# A helical minibinder against an Oceanospirillales cytochrome c

The binder covered a mostly helical surface of cytochrome c from Oceanospirillales, where alanines and leucines lay among histidines, aromatic rings and charged side chains.

Target sequence: MKKIALMSLAAVAFNVSAHAVTFDKDEDAVALRKAHMHLIGTYFGEMGDMIKGKLPYDAARFSADADRLAALSSWSYEGFTEKRLTDDSKSKPAIWEKKADFDQKMKEFHGQALKLQQVAAKGDMGDIRAEFKATADACGSCHKPYKYK

Starting binder, 68 residues: MKRLFKRLREILKVKPKTQEKKELKVELLEFFLEARQRITGNPSKEEAEKLQKEKAKYFKERIKKLKA

Backbone model:
């Protein structure tokens, strides 16, 4: 069940072209960004719980979460292409004022998510812990300048 | 896509208290992303519209379960 959903998500991500995704309303773009971040936080948080011992470490489960994270990281750009904000958005206007820096930080996150996927598949816990930390740092480096709270 | 994004916003507002409903919320968000990609990638406007209507029905019913 979860493997089928994961493969479908990854396959669709490969078909997302350079064509800009358009939104009828700002609130739709904000909702899409929130959905992406909710899922990223879910998968990455579960991986973190396994590393910290709050959940038993399961290599298959960890690798499945890493696969989902990697797929989502390739989609994270969609809601940020145009400046779209609402009262309940957590995104700062700075994203579009410093778009080159924002895009670079998103690229760094994507690269770390892909590397985390690779090390998870290999199963070396030292490499996994190191790359999990690097990925977490990439999250924080983007959130600090570009996200409220 | 208007109907689907309305459903997405409804899903996002729910703060589930049980593990079962937390997992359902995750599944619905995953389903939304998959459905959106299939609809926007569909070469036929008629098929895209049919798919949107079918998915909107699924979301309506599943959101009731999420909120229950």
């Amino acid at each position: 069940m979860k493997k089928i959903a994961l493969m479908s998500l990854a396959a669709v991500a490969f078909n997302v072209s350079a064509h800009a995704v358009t939104f009828d309303k700002d609130e739709d773009a904000v909702a899409l960004r929130k959905a992406h971040m909710h899922l990223i936080g879910t998968y990455f948080g579960e991986m973190g719980d396994m590393i910290k011992g709050k959940l038993p470490y399961d290599a298959a489960r960890f690798s499945a979460d890493a696969d989902r994270l990697a797929a989502l990281s390739s989609w994270s750009y969609e809601g940020f292409t145009e400046k779209r904000l609402t009262d309940d958005s957590k995104s700062k206007p700075a994203i579009w004022e410093k778009k080159a820096d924002f895009d670079q930080k998103m690229k760094e996150f994507h690269g770390q998510a892909l590397k985390l996927q690779q090390v998870a598949a290999k199963g070396d816990m030292g490499d996994i812990r190191a790359e999990f930390k690097a990925t977490a740092d990439a999250c924080g480096s983007c959130h600090k300048p570009y996200k409220y709270k | 896509m208007k109907r689907l994004f309305k459903r997405l916003r409804e899903i996002l507002k729910v703060k589930p208290k049980t593990q079962e409903k937390k997992e359902l919320k995750v599944e619905l968000l995953e389903f939304f992303l998959e459905a959106r990609q299939r609809i926007t990638g569909n070469p036929s406007k008629e098929e895209a519209e049919k798919l949107q209507k079918e998915k909107a029905k699924y979301f309506k019913e599943r959101i009731k379960k999420l909120k229950a």

The binder's first helix lay against target residues from Phe23 to Ala35, while its second ran over target Ala35, His36, His38, Leu39, Thr42 and Tyr43. All structures and outcomes here were computed, and none was confirmed by experiment. Each round mutated the reference, the best binder so far, beginning with the starting design.

## Round 1: L8Y/F32Y/R36P

Binder Leu8 rested on target Ala31 and Ala35, Phe32 grazed target Leu32, and Arg36 formed a salt bridge with target Glu78. With these mutations, the predicted grip was looser than the reference's. In a different pose, Tyr8 had no stable partner, Tyr32 hydrogen-bonded to target His38 and the Ala35 backbone, and Pro36 met target Thr42, Tyr43 and Glu46. Proline may have strained the second helix, though its effect was not isolated.

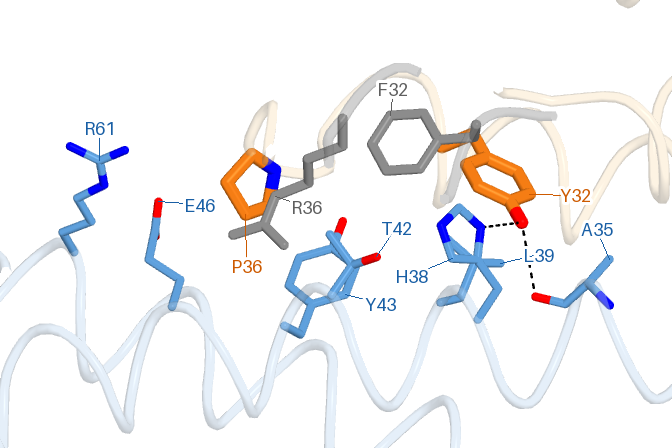
R36P and F32Y near target Ala35, His38 and Tyr43, with old side chains gray, new ones orange and target residues blue. In every panel, a dashed line is a polar contact in that particular model; the text counts only contacts that most of the models share.

## Round 2: Q37R

Gln37, on the second helix, touched target Val12. Q37R yielded a binder predicted to grip about as firmly as the reference. Arg37 lay on target Trp75 and paired with Glu78, while binder Glu30 gained a salt bridge to target Arg68. Exposed ion pairs compete with water, which may explain the small return.

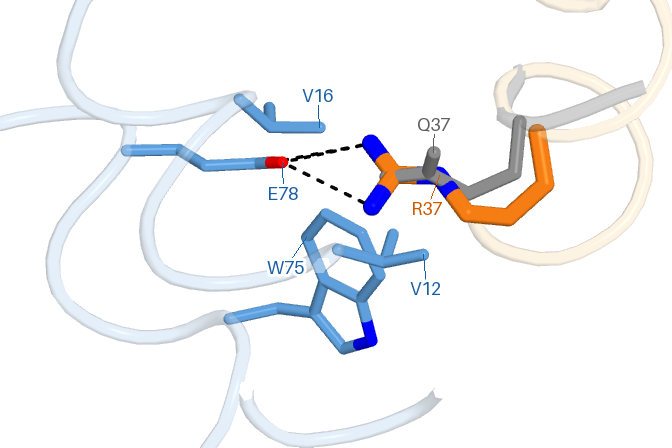
Q37R with target Val12, Trp75 and Glu78.

## Round 3: R36Y

Binder Arg36 was paired with target Glu78. Benchmarked against the reference, the R36Y variant ranked higher for predicted binding and became the new reference. Tyr36 gave up the salt bridge and packed on target Leu32, suggesting that covering this nonpolar side chain was worth more than the ion pair.

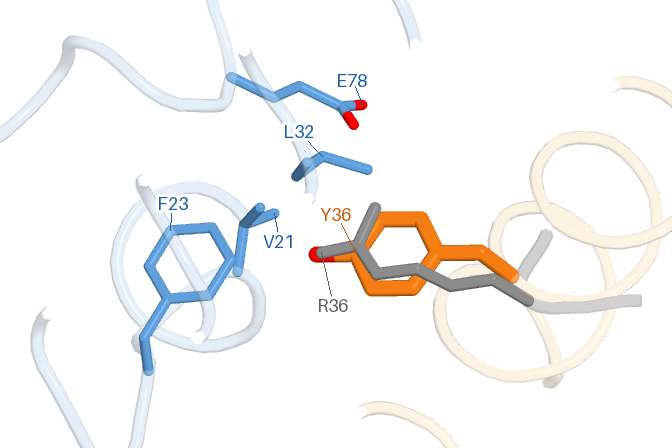
R36Y with target Phe23, Leu32 and Glu78.

## Round 4: Q37R/K55F/K57E

Gln37 now leaned on target Trp75; Lys55 and Lys57, in the third helix, had no regular target partners. The mutated binder was expected to hold about as tightly as the reference, which was retained. Arg37 still met Trp75 and the other two stayed off the target, leaving the interface much the same.

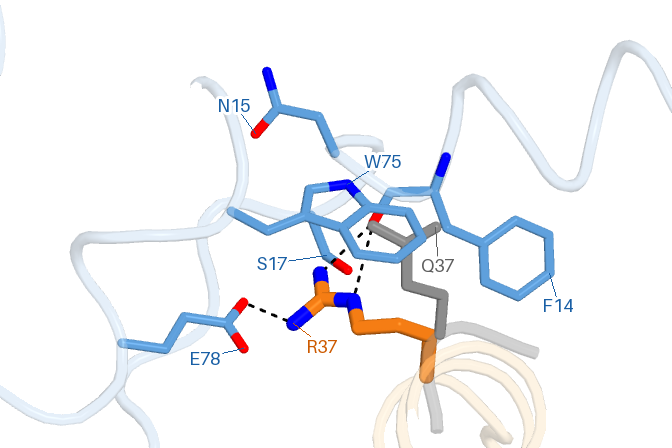
Q37R with target Trp75 and Glu78.

## Round 5: L8E

Leu8, on the first helix, packed against target Ala31. L8E gave a binder with a far weaker predicted grip, and no reliable pose emerged. An alanine offers a carboxylate no compensation for lost water, so this site probably needed a nonpolar side chain.

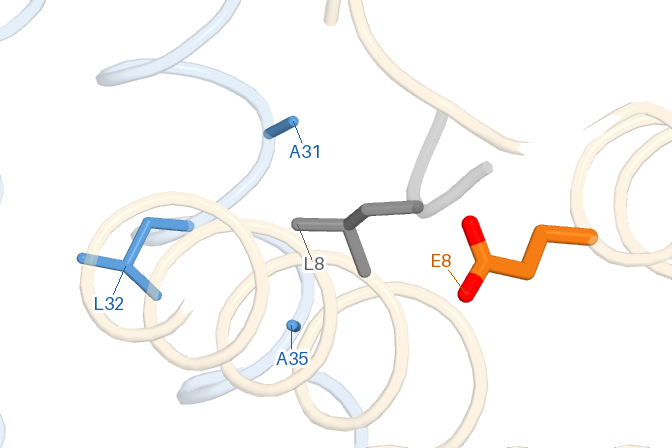
L8E with target Ala31, Leu32 and Ala35.

## Round 6: F5W/L12Q/L33F

Binder Phe5 covered target Phe23 and Asp28, Leu12 covered target Ala31 and Lys34, and Leu33 covered target His36, Leu39 and Trp75. The variant ranked far below the reference for predicted binding. It adopted another pose, in which none of the new residues kept a lasting contact. Enlarging two packing residues while making a third polar probably spoiled the fit.

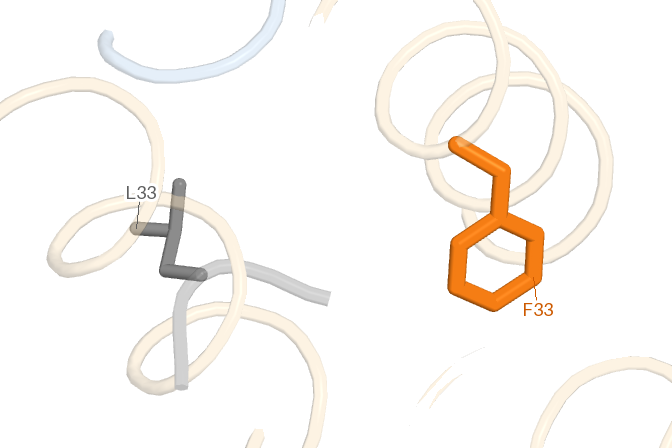
L33F on the binder's second helix.

## Round 7: L12M/K25L/L29R

Leu12 lay on target Ala31 and Lys34, binder Lys25 on target His38, and Leu29 on target Ala35, His38 and Leu39. After these mutations, the modelled hold was far looser. The pose shifted: Met12 met target Lys34 and Ala35, Leu25 disengaged, and binder Arg9 lost its bridge to target Glu27. Arg29 kept the leucine's partners, but plausibly suffered from placing charge on a largely nonpolar patch.

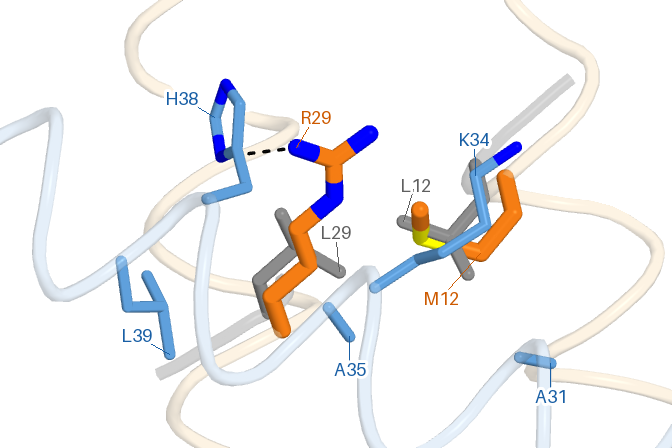
L29R and L12M with target Lys34, Ala35, His38 and Leu39.

## Round 8: L29M/L33E/Y36F

Leu29 and Leu33 flanked target Leu39, and Tyr36 rested on target Leu32. The mutations produced a binder predicted to grip far less firmly. In a shifted pose, Met29 kept the same partners, Phe36 touched target Val21, Leu32 and Trp75, and Glu33 hydrogen-bonded to target His36. Crowding that carboxylate against Leu39 and Trp75 may have outweighed the bond.

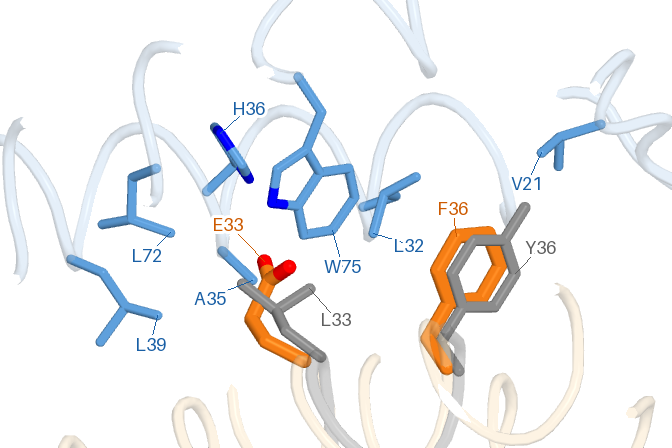
L33E and Y36F with target Leu32, His36, Leu39 and Trp75.

## Round 9: A35M

The binder's Ala35, in the second helix, made no consistent target contact. Against the reference, A35M ranked far lower for predicted binding. Met35 also stayed clear, yet the pose moved and Leu33 traded target His36 for target Ala35. The effect seemed indirect, perhaps arising from extra bulk within the binder's fold.

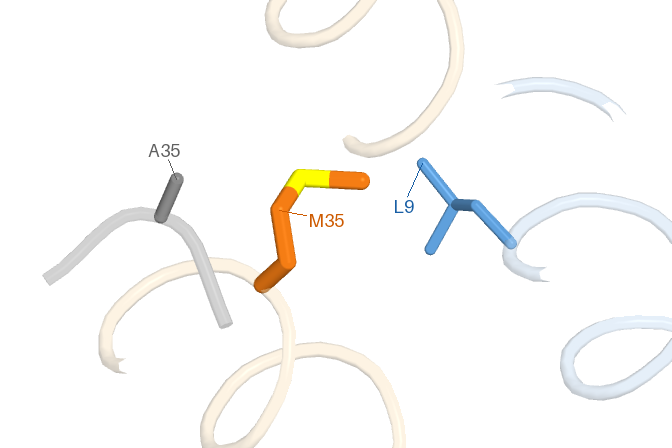
A35M with target Leu9.

## Round 10: E34I

Neighboring binder Glu34 likewise had no regular target partner. Once it became isoleucine, the computed grip was looser. Ile34 remained off the target, while the pose shifted and Tyr36 reached target Glu78. These contacts did not explain the decline.

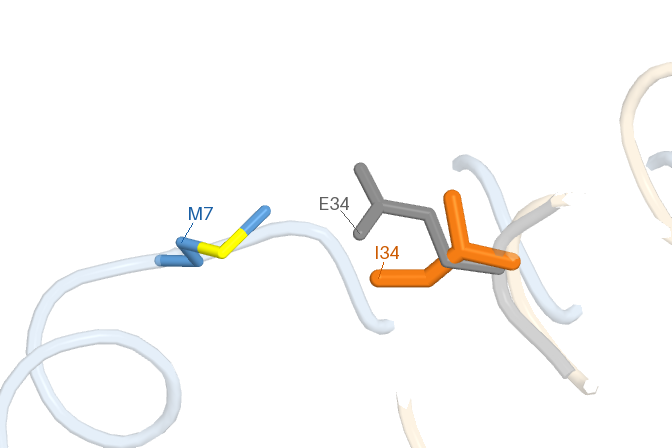
E34I with target Met7.

## Round 11: L8V/K25E/L29F

Leu8 touched target Ala31, while binder Lys25 and Leu29 shared target His38. This combination gave a far less firm predicted grip. Val8 only brushed the target's alanines, Glu25 hydrogen-bonded to target His38 and Thr42, and Phe29 moved toward target Arg68, Ala71 and Leu72. The pose shifted, and binder Arg9, Leu12 and Val26 each lost a contact, suggesting that the resized side chains no longer seated the helices together.

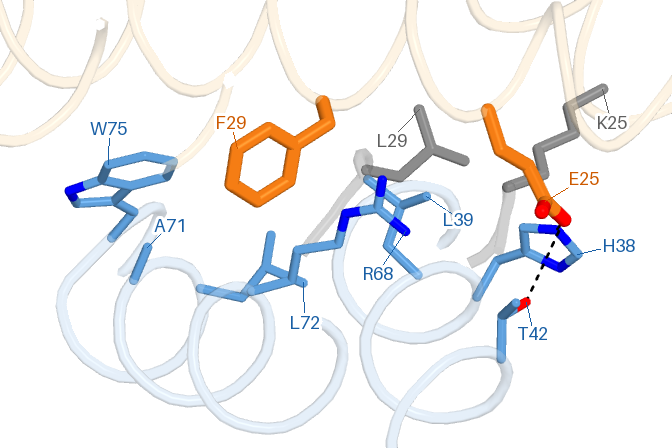
L29F and K25E with target His38, Thr42, Arg68 and Leu72.

## Round 12: L8Y/L12D/E30N

Leu8 and Leu12 shared target Ala31; Glu30 packed on target Leu39 and hydrogen-bonded to Tyr43. The variant fell far below the reference in predicted binding and had no dependable pose. Losing both leucines plausibly undermined the first helix's packing, though the shorter Asn30 could also have contributed.

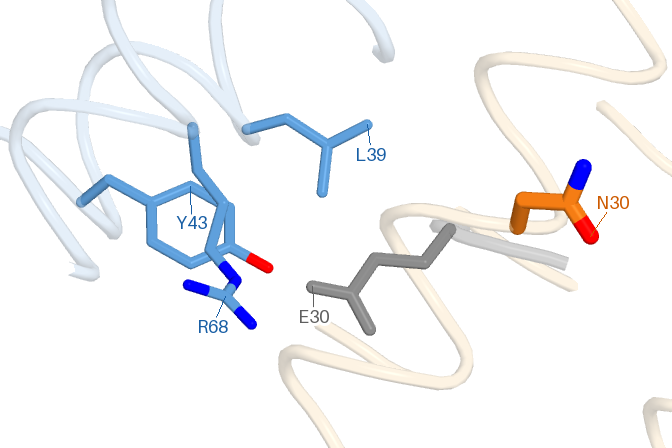
E30N with target Leu39, Tyr43 and Arg68.

## Round 13: F5Q/L33F/Y36K

Phe5 lay on target Phe23 and Asp28, Leu33 on target His36, Leu39 and Trp75, and Tyr36 on target Leu32. With all three replaced, the binder was expected to hold more loosely. In a shifted pose, Gln5 retained only Asp28, Phe33 left Trp75 and added target Leu32 and Ala35, and Lys36 touched Leu32 while pairing with target Glu78. The restored salt bridge apparently could not offset the altered packing.

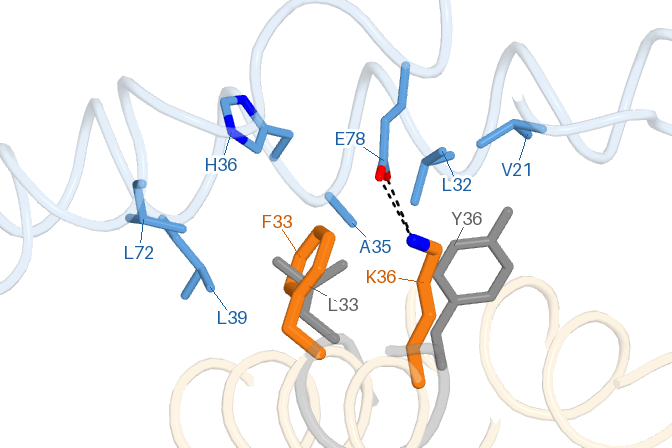
L33F and Y36K with target Leu32, His36, Leu39 and Glu78.

## Round 14: L29F/L33I/Q37F

Leu29 and Leu33 bracketed target Leu39, with Gln37 on target Trp75. The mutations yielded a far weaker modelled grip, and the binder could not be placed reliably. All three replacements were hydrophobic, hinting that shape mattered here as well as nonpolar character.

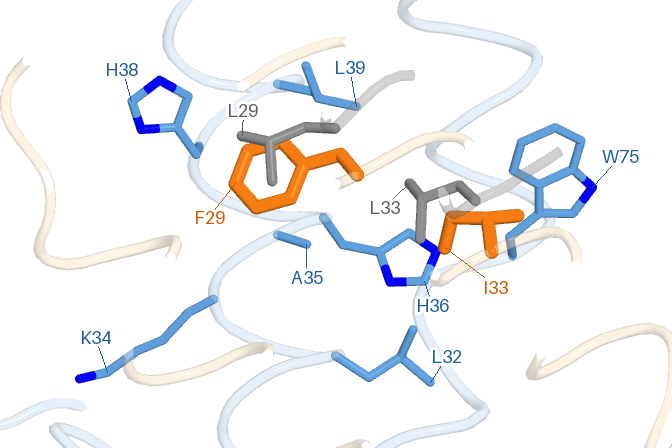
L33I and L29F with target Ala35, His36, His38 and Leu39.

## Round 15: L8E/K25R/L29H

Leu8 sat on target Ala31, binder Lys25 on target His38, and Leu29 on target Ala35, His38 and Leu39. The variant ranked far lower for predicted binding. His29 preserved those partners, but Glu8 and Arg25 only skimmed the target. L8E had been very costly alone and may have sufficed to cause this loss.

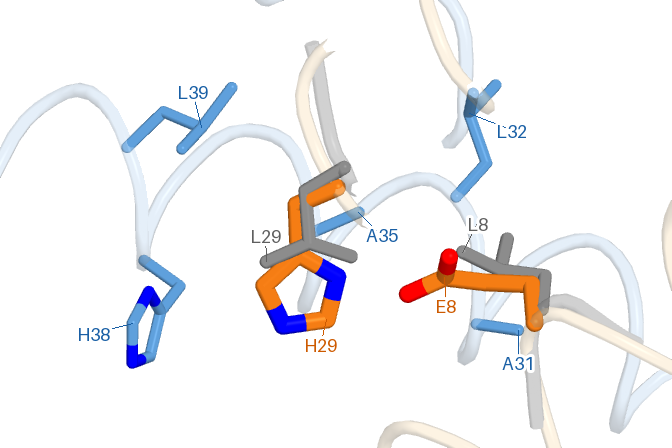
L29H and L8E with target Ala31, Ala35, His38 and Leu39.

## Round 16: V26L/E30V/Y36L

Val26 packed on target Leu39 and Thr42, Glu30 hydrogen-bonded to target Tyr43, and Tyr36 covered target Leu32. Once these were mutated, the predicted grip was far looser, with no trustworthy pose. Valine could not reproduce the hydrogen bond, but the three effects could not be separated.

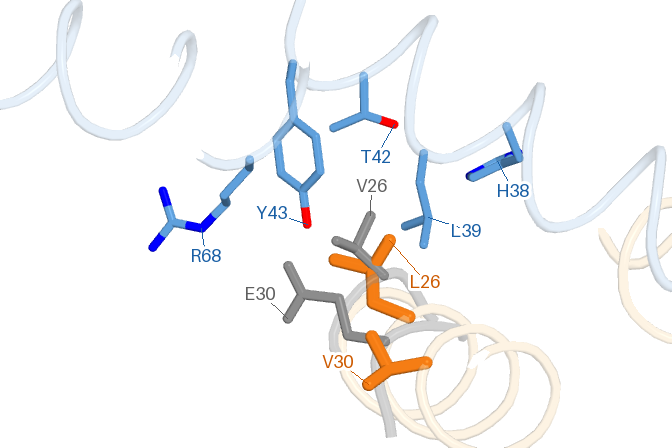
E30V and V26L with target Leu39, Thr42 and Tyr43.

## Round 17: F5L/K25H/E30Y

Phe5 met target Phe23 and Asp28, binder Lys25 met target His38, and Glu30 bonded to target Tyr43. The resulting binder was computed to grip far less firmly. Leu5 kept both partners, His25 disengaged, and Tyr30 packed among target Tyr43, Arg68, Leu72 and Trp75 without the hydrogen bond. Its bulk may have driven the accompanying shift, which separated Leu12 from target Lys34 and Leu29 from His38.

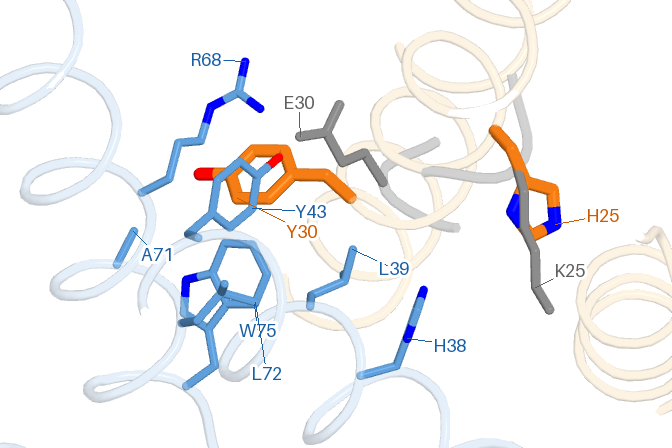
E30Y and K25H with target His38, Tyr43, Arg68 and Trp75.

## Round 18: F31N/Q37R/G41A

Phe31 and Gly41, in the second helix, had no persistent target contacts, while Gln37 touched target Trp75. Benchmarked against the reference, this variant ranked higher for predicted binding and replaced it. Arg37 stayed on Trp75, and Asn31 and Ala41 remained off the target, so the contacts left the gain unexplained. Alanine favors helices more than glycine does and may have steadied the binder, but no mutation could be credited individually.

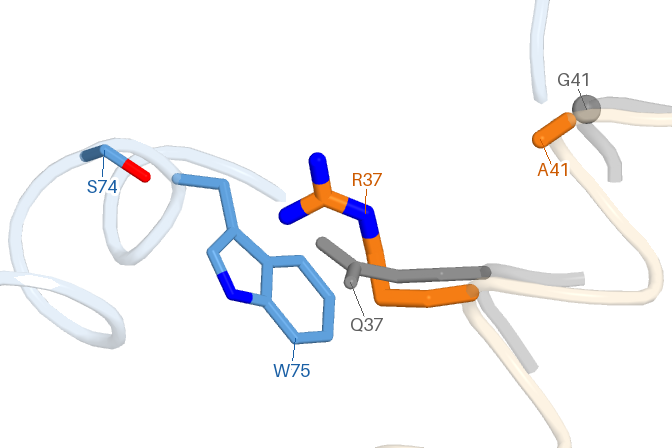
Q37R and G41A with target Ser74 and Trp75.

## Round 19: L8Y/L12E/R37H

Leu8 covered target Ala31 and Ala35, Leu12 covered target Ala31 and Lys34, and Arg37 lay on target Trp75. With these mutations, the expected hold was far looser than the reference's. Tyr8 kept both alanines, Glu12 paired with Lys34, and His37 added a hydrogen bond to target Glu78. However, binder Lys25, Val26 and Leu29 each lost a contact, suggesting that the polar gains did not repay the disturbed packing.

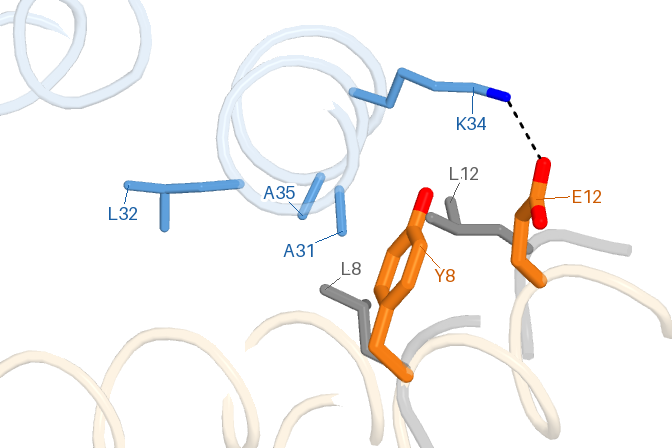
L8Y and L12E with target Ala31, Lys34 and Ala35.

## The final design

The best binder came from round 18 and carried F31N/R36Y/Q37R/G41A. Its predicted binding was far better than the starting design's, and its interface was modelled with confidence.

Final sequence: MKRLFKRLREILKVKPKTQEKKELKVELLENFLEAYRRITANPSKEEAEKLQKEKAKYFKERIKKLKA

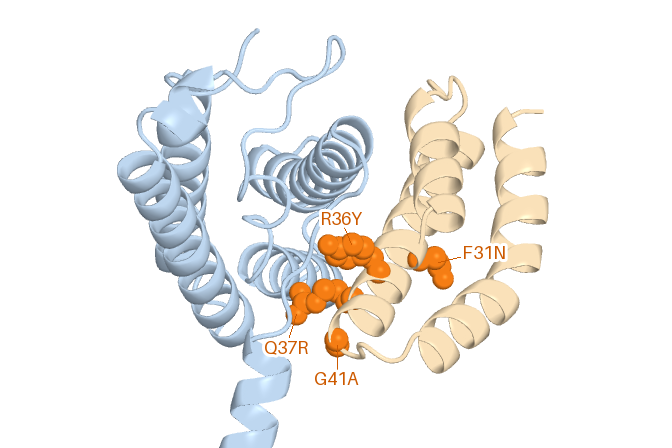
The final complex, with the target pale blue, the binder pale orange and the mutated side chains as orange spheres.

## What the target asks of a binder

The predictions favored close nonpolar packing from two helices. On the first, binder Phe5 covered target Phe23, Leu8 and Leu12 covered the patch around target Ala31, and Arg9 paired with target Glu27 and Asp28. On the second, Val26, Leu29 and Leu33 surrounded target Leu39, binder Lys25 lay along target His38, and Glu30 hydrogen-bonded to target Tyr43. Tyrosine was preferred to arginine at binder position 36, against target Leu32. Position 37 accepted glutamine or arginine beside target Trp75.

The predictions disfavored charged or bulkier replacements for the interface leucines, even where new polar bonds formed. Most of that evidence came from combined mutations, with only glutamate at position 8 tested alone. Positions off the interface also called for care: the models preferred alanine to methionine at binder position 35, and glutamate to isoleucine at 34.